# Editing a nanobody against an antibiotic biosynthesis monooxygenase

The surface covered by this nanobody consisted of two helical stretches and their neighbouring loops, a mix of hydrophobic, polar and charged side chains on an antibiotic biosynthesis monooxygenase from Eubacteriales.

Target sequence: MCGRGILFNVNENIVKCGLESSYIRFVRDLNRYLLAKYPNFYLGLQLYRDRSIPNVFHVIAAYRDVPGIYAVAPIISKRIGDIYESVWGNSVQRTSIVSFLNSKKINL

Starting nanobody: EVQLVESGGGVVQPGGSLRLSCAASGFTFSDYQMYWYRQAAGIERELIASIFVDGDTNYVDSVKGRFTISRDNSENTMYLQMNSLRAEDTGLYYCAKFDFRDSHSDDHSGKNGGVWGQGTLVTVSS

Modelled complex:
Amino acid sequence: MCGRGILFNVNENIVKCGLESSYIRFVRDLNRYLLAKYPNFYLGLQLYRDRSIPNVFHVIAAYRDVPGIYAVAPIISKRIGDIYESVWGNSVQRTSIVSFLNSKKINL
Amino acid sequence: EVQLVESGGGVVQPGGSLRLSCAASGFTFSDYQMYWYRQAAGIERELIASIFVDGDTNYVDSVKGRFTISRDNSENTMYLQMNSLRAEDTGLYYCAKFDFRDSHSDDHSGKNGGVWGQGTLVTVSS
Repeated sequence: MCGRGILFNVNENIVKCGLESSYIRFVRDLNRYLLAKYPNFYLGLQLYRDRSIPNVFHVIAAYRDVPGIYAVAPIISKRIGDIYESVWGNSVQRTSIVSFLNSKKINL
Repeated sequence: EVQLVESGGGVVQPGGSLRLSCAASGFTFSDYQMYWYRQAAGIERELIASIFVDGDTNYVDSVKGRFTISRDNSENTMYLQMNSLRAEDTGLYYCAKFDFRDSHSDDHSGKNGGVWGQGTLVTVSS
């Protein structure tokens, strides 16, 4: 476990105007759920709100860089996507900015 | 068995009012955030209102000031008071709950922890 890094996913989420408070609370609940469900892989998330465009959010999710992460990450990603579709549908538009499944980590 | 049953829909003239109810059973109602959605014909469901465990509420802009969500934890019931109704409010209205707060719970009757009622029809016509 020493020397293992952290992998990040970054999404931009545009929330239908008026639902921003519901979205913030949803993200808190989603984070608690994922921490409990995937404790060996998921490290949590940070949520940022754009200072100029108040319905735009950035979600930075962190994962353990451990054996099995590349096999599990698509499962977690699908679960998250299905949850967003069920709760929000088109009321939240999600765009992947960085995905460690689609990008090679370059160690510096 | 977790169930949600909507009621209170009907036909109303523009400018009229309706009060919808969502009766809940099979879970500890007071522990869950609750949601109202609507669906017009041929359109995807739209989240329109939320009520949190602490009683705070949130609304999509198109209904803000006209609709009021509330809950009675002693009756296991959520309400949607709809005032100043417009033709564009016509549709099926659904309540829902999601089980993100119970990390050990599996889906019972809906995908990804979601439970939905059958819906109640609201028609706003001249």

All structures, and all verdicts on whether an edit helped, hurt or left binding alone, were computed rather than measured. Numbering is sequential along each chain and follows no antibody scheme. Each variant was built from and compared with the template, meaning the best design up to that point.

## Phe100Tyr + Arg101Lys + Asn112Asp

In the binder's CDR3, Phe100 rested against the target's Phe26, Asp29, Tyr33 and Ile83, and Arg101 sat near the like-charged target Arg32. Binder Asn112 touched target Asp82 and Ile83 and hydrogen-bonded to Arg79 and the Asp82 backbone.

The variant was inferior by the score and could not be placed reliably. A buried hydroxyl at 100 or a carboxylate beside Asp82 may have been responsible.

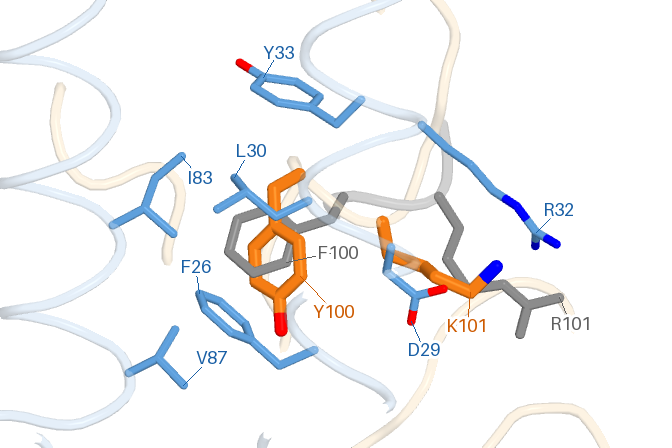
Phe100Tyr and Arg101Lys, with old side chains gray and new ones orange, near target residues in blue, including Phe26, Arg32 and Tyr33. Throughout, dashed lines are the polar contacts of just the one model drawn; a bond that most other predictions lack is treated as absent in the text.

## Asp56Leu + Phe100Asn + Arg101Tyr

Two of the same CDR3 positions changed alongside CDR2's Asp56, which formed a salt bridge with target Arg25.

By the score, this combination was far inferior, and its binding mode was uncertain. Losing both a charge pair and a hydrophobic ring offered a plausible explanation.

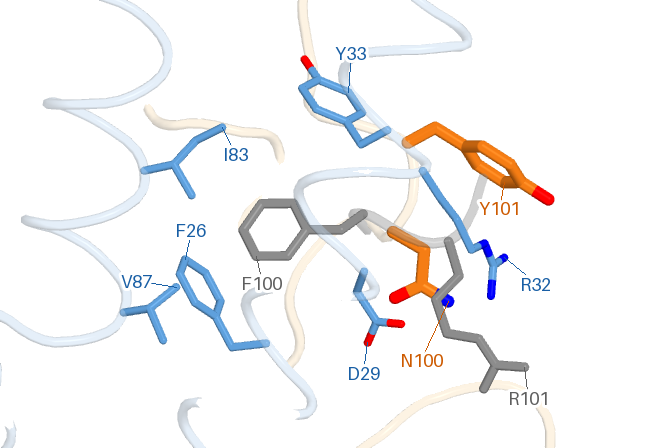
Phe100Asn and Arg101Tyr, overlaid on the template's pose, near target Phe26, Arg32 and Tyr33.

## Phe100Met + Ser103Asn

A flexible thioether replaced the Phe100 ring between the target helices, and CDR3's Ser103, which had no stable target contact, became an amide.

The result was about level by the score, so the template stayed. Met100 kept the ring's partners and added target Leu30, while binder Lys111 gained a backbone hydrogen bond to target Ser86.

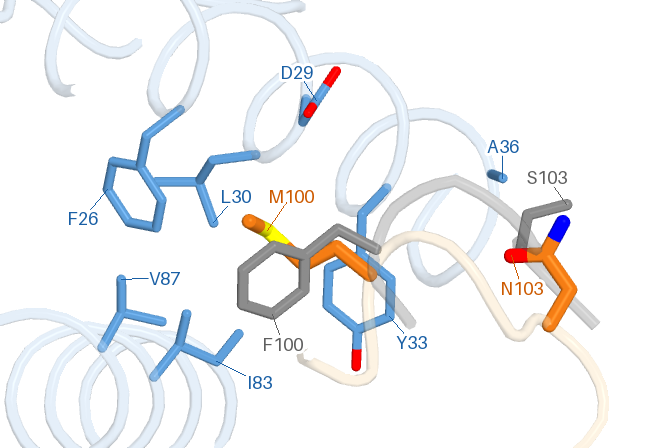
Phe100Met and Ser103Asn, with target Phe26, Leu30, Tyr33 and Ile83.

## Phe100Met

Here only the ring lying against target Phe26, Asp29, Tyr33 and Ile83 was replaced.

Again the score was essentially unchanged, and the edit was not kept. Methionine reached the same residues plus Leu30, suggesting that this patch needed hydrophobic bulk more than aromaticity. The comparison also implied that Ser103Asn had done little.

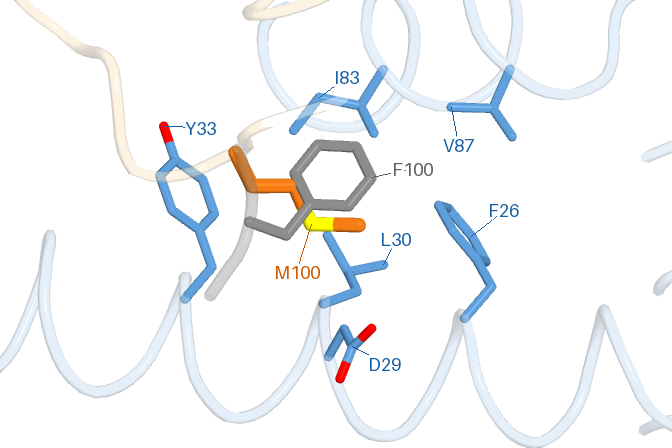
Phe100Met among target Phe26, Leu30, Tyr33 and Ile83.

## Arg101Leu + His104Asp

Within CDR3, Arg101 held its positive charge close to target Arg32, whereas His104 had no lasting partner.

This variant was superior by the score and became the template. Neither new residue made a steady target contact. Relief of repulsion from Arg32 was a reasonable inference, although both edits made the loop more negative and neither was tested alone.

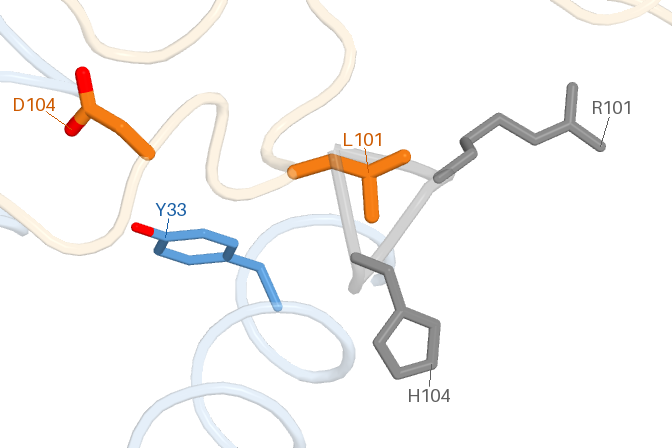
Arg101Leu and His104Asp near target Tyr33, with the previous binder overlaid on the new pose.

## Phe52Gln + Phe100Thr + Gly110Lys

CDR2's Phe52 lay against target Ser22 and Arg25. In CDR3, Phe100 occupied its usual patch, now including target Val87, and Gly110 made no consistent contact.

The variant proved far inferior by the score, with no dependable model of the complex. Replacing two interface rings with polar groups probably cost too much packing, though the added lysine could have contributed.

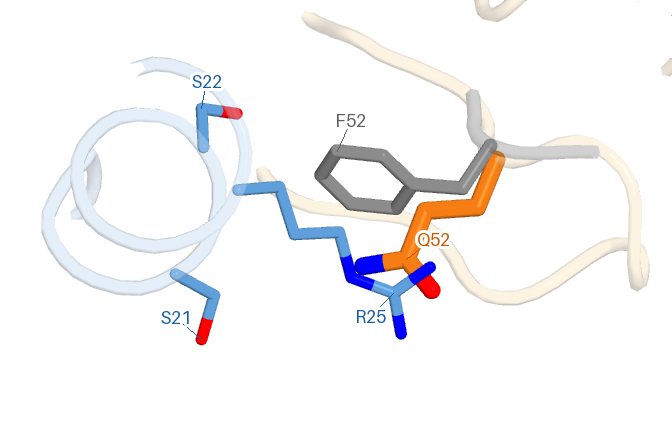
Phe52Gln, overlaid on the template's pose, beside target Ser21, Ser22 and Arg25.

## Ser103Phe

The binder's small Ser103, still without a regular partner, was exchanged for an aromatic residue.

Superior by the score, this edit was carried forward. Phe103 settled against target Asp82, Ile83 and Ser86 and made a backbone hydrogen bond to Arg79. Binder Asp104 gained a hydrogen bond to target Tyr33 and a salt bridge to Lys37. Elsewhere, binder Asp56 gained packing against target Arg25, while binder Asn112 lost its packing against Asp82. The ring probably both covered helix surface and repositioned the loop.

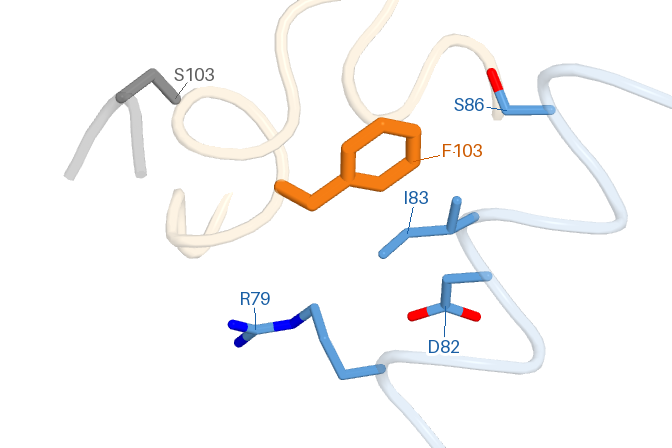
Ser103Phe with target Arg79, Asp82, Ile83 and Ser86, the previous binder overlaid on the new pose.

## Ser50Trp + Tyr59His + Phe103His

In CDR2, Ser50 hydrogen-bonded to target Ser22, and Tyr59 grazed target Gly18 and Leu19. Binder Phe103 covered the helix around target Ile83.

The score put this variant far below the template, and no trustworthy pose emerged. Tryptophan may have crowded Ser22, and histidine offered a more polar ring at 103, but the effects could not be separated.

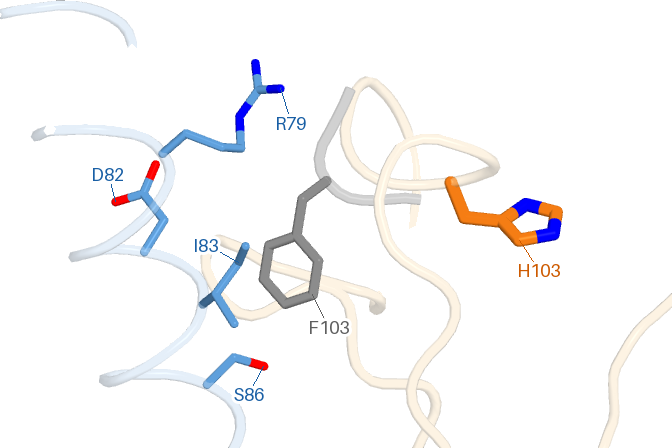
Phe103His, overlaid on the template's pose, near target Arg79, Asp82, Ile83 and Ser86.

## Asn58Leu

CDR2's Asn58 hydrogen-bonded to the target backbone at Gly18 and Ser22 and to the side chains of Ser21 and Ser22, and it also touched Leu19.

Leucine was far inferior by the score and left the binder's placement unresolved. It resembles asparagine in size, but its side chain cannot hydrogen-bond, so the lost polar network was the likely cause.

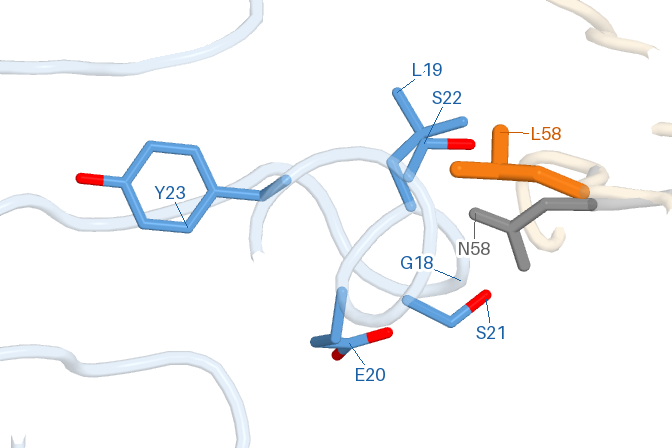
Asn58Leu, overlaid on the template's pose, beside target Gly18, Leu19, Ser21 and Ser22.

## Asn58Gln + Phe103Lys

The binder amide in that network was lengthened by one carbon, and the ring against target Asp82, Ile83 and Ser86 became a lysine.

The pair came out far inferior by the score. Gln58 still touched Ser21 and Ser22 but hydrogen-bonded only to Ser21, and Lys103 found no stable partner. Binder Asn112 regained target Asp82, but packing was lost between binder Phe100 and target Asp29 and Leu30, and between binder Asp56 and target Arg25. Either edit could have loosened the interface.

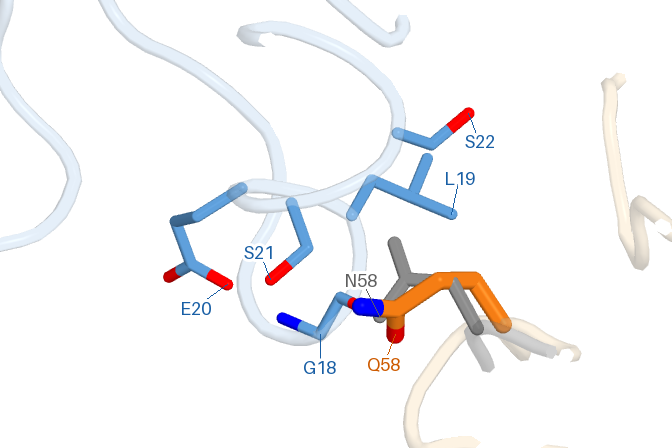
Asn58Gln with target Gly18, Leu19, Ser21 and Ser22.

## Phe52Val

The CDR2 ring resting on target Ser22 and Arg25 gave way to a short, branched side chain.

By the score, valine was far inferior, and the complex could not be modelled with confidence. Hydrophobicity alone seemed insufficient, perhaps because valine lacks the reach and flat face to lie along an arginine.

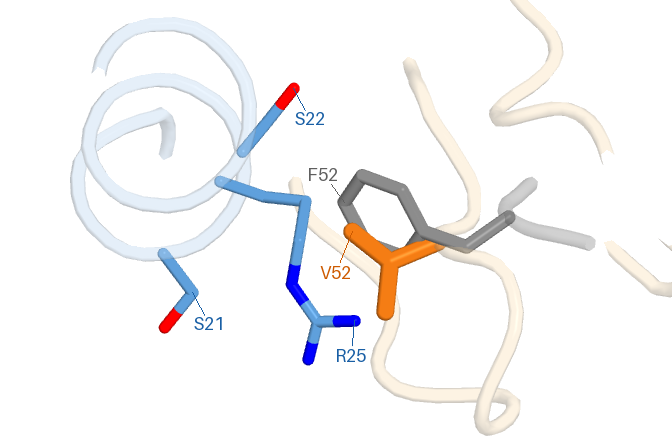
Phe52Val beside target Ser21, Ser22 and Arg25.

## Phe100Trp

This edit enlarged the binder ring that now contacted target Phe26, Asp29, Leu30, Tyr33 and Ile83.

The variant was far inferior by the score. Tryptophan touched the same residues, so the contacts did not explain the drop; a strained fit was one possibility.

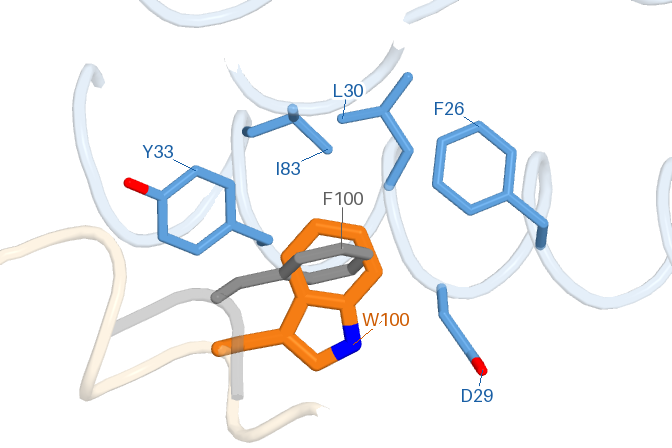
Phe100Trp among target Phe26, Asp29, Leu30, Tyr33 and Ile83.

## Phe100Ser

The same ring, bridging target Phe26, Tyr33 and Ile83, was replaced by a small polar residue.

Serine was also far inferior by the score, and it yielded no reliable pose. It presumably left empty the hydrophobic space that phenylalanine or methionine had filled.

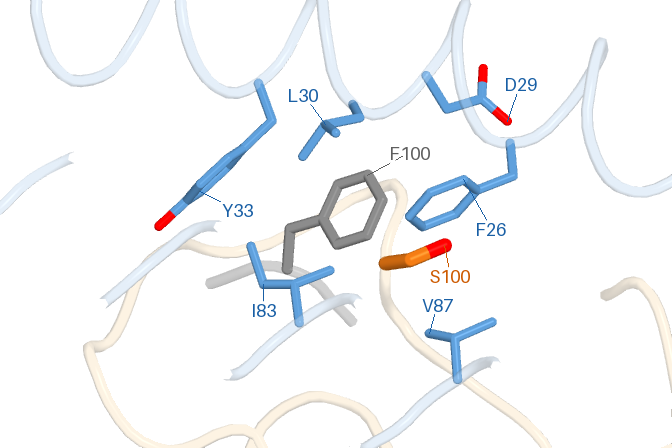
Phe100Ser with target Phe26, Leu30, Tyr33 and Ile83.

## Gly114Tyr

Late in CDR3, Gly114, which only brushed target Ser86, received an aromatic side chain.

The outcome was far inferior by the score. Tyr114 lay against target Ser86 and Val87, and binder Phe103 gained packing against target Arg79. However, binder Phe98 lost its contact with Ser86, and binder Asn58 its hydrogen bond to target Ser21. Tyrosine may have displaced useful contacts or disturbed a backbone shape that needed glycine.

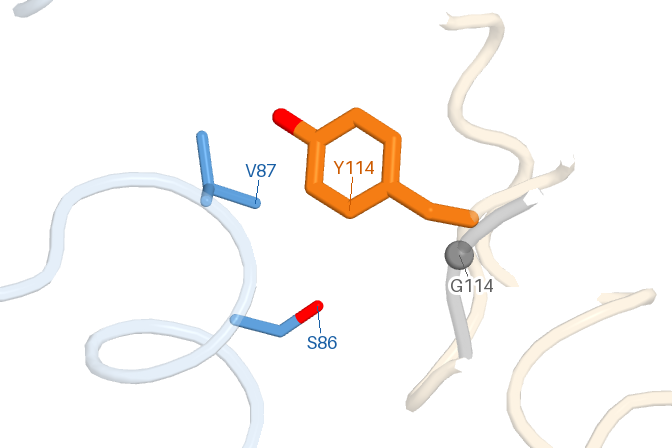
Gly114Tyr next to target Ser86 and Val87.

## Gln33Asn + Phe52Tyr + Leu101Ser

CDR1's Gln33 hydrogen-bonded to target Asp29, CDR2's Phe52 leaned on target Ser22 and Arg25, and CDR3's Leu101 skimmed target Tyr33.

Together these edits were superior by the score, and all entered the template. Tyr52 preserved the ring's packing and added a hydrogen bond to Ser22, while Asn33 and Ser101 only grazed Asp29 and Tyr33, respectively. Binder Asp104 and Gly113 gained backbone hydrogen bonds to target Arg79 and Ser86, although binder Asn58 let go of target Leu19 and the Ser22 backbone. The tyrosine hydroxyl may have helped, but no variant isolated it.

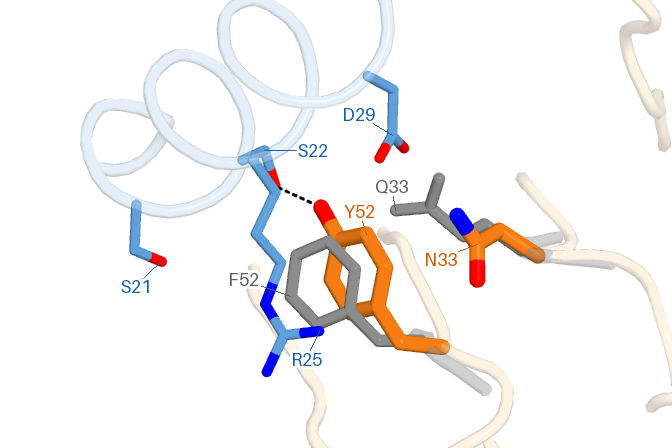
Phe52Tyr and Gln33Asn with target Ser21, Ser22, Arg25 and Asp29.

## Asn58Ile + Phe100Asp

Binder Asn58 still hydrogen-bonded to target Gly18, Ser21 and Ser22, and binder Phe100 still occupied the hydrophobic patch beside target Asp29.

Far inferior by the score, this variant had no well-defined pose. Isoleucine removed the amide and aspartate brought negative charge near Asp29, so both probably hurt.

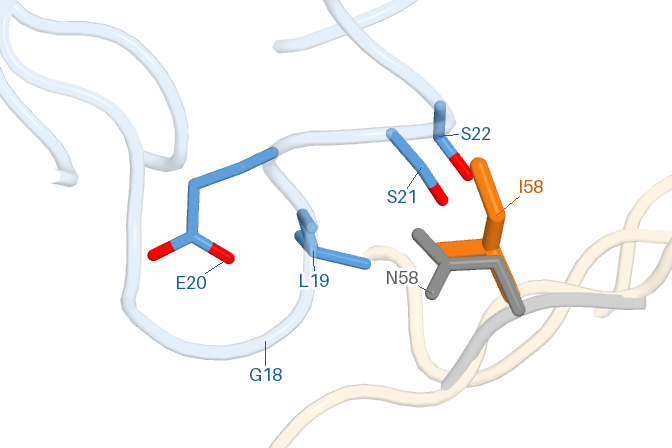
Asn58Ile, overlaid on the template's pose, near target Gly18, Ser21 and Ser22.

## The resulting design

The best design carried Gln33Asn + Phe52Tyr + Arg101Ser + Ser103Phe + His104Asp. It was far superior to the start by the score, and its interface was predicted with confidence.

Final nanobody: EVQLVESGGGVVQPGGSLRLSCAASGFTFSDYNMYWYRQAAGIERELIASIYVDGDTNYVDSVKGRFTISRDNSENTMYLQMNSLRAEDTGLYYCAKFDFSDFDSDDHSGKNGGVWGQGTLVTVSS

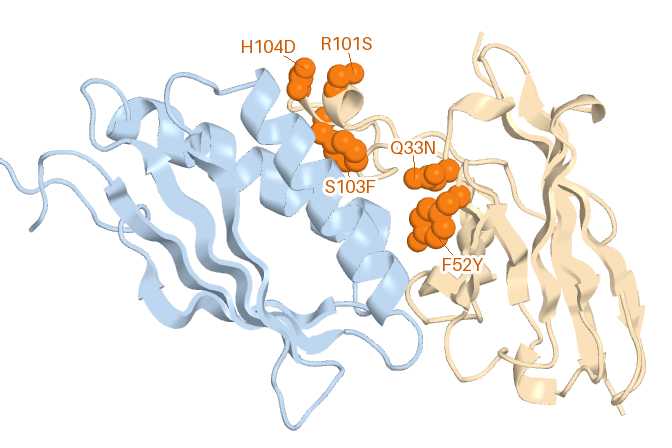
The final complex, with the target pale blue, the binder pale orange and the side chains that differ from the start as orange spheres.

## What this target wants from a binder

In CDR3, the predictions favored a medium-sized hydrophobic residue, phenylalanine or methionine, at 100 and phenylalanine at 103, both touching target Ile83. An uncharged residue at 101 and aspartate at 104 were favored as a pair. In CDR2, they favored an aromatic ring at 52 against target Ser22 and Arg25, and asparagine at 58 for its hydrogen bonds.

Other modelled contacts were never tested individually. Binder Asp54 and Asp56 paired with target Arg25, binder Ser50 bonded to target Ser22, and framework Tyr37, Glu46 and Leu47 met target Val87, Lys16 and Trp88, respectively.

The predictions argued against tryptophan or small polar residues at 100, losing the ring at 52, replacing the asparagine at 58, and putting a bulky ring at 114.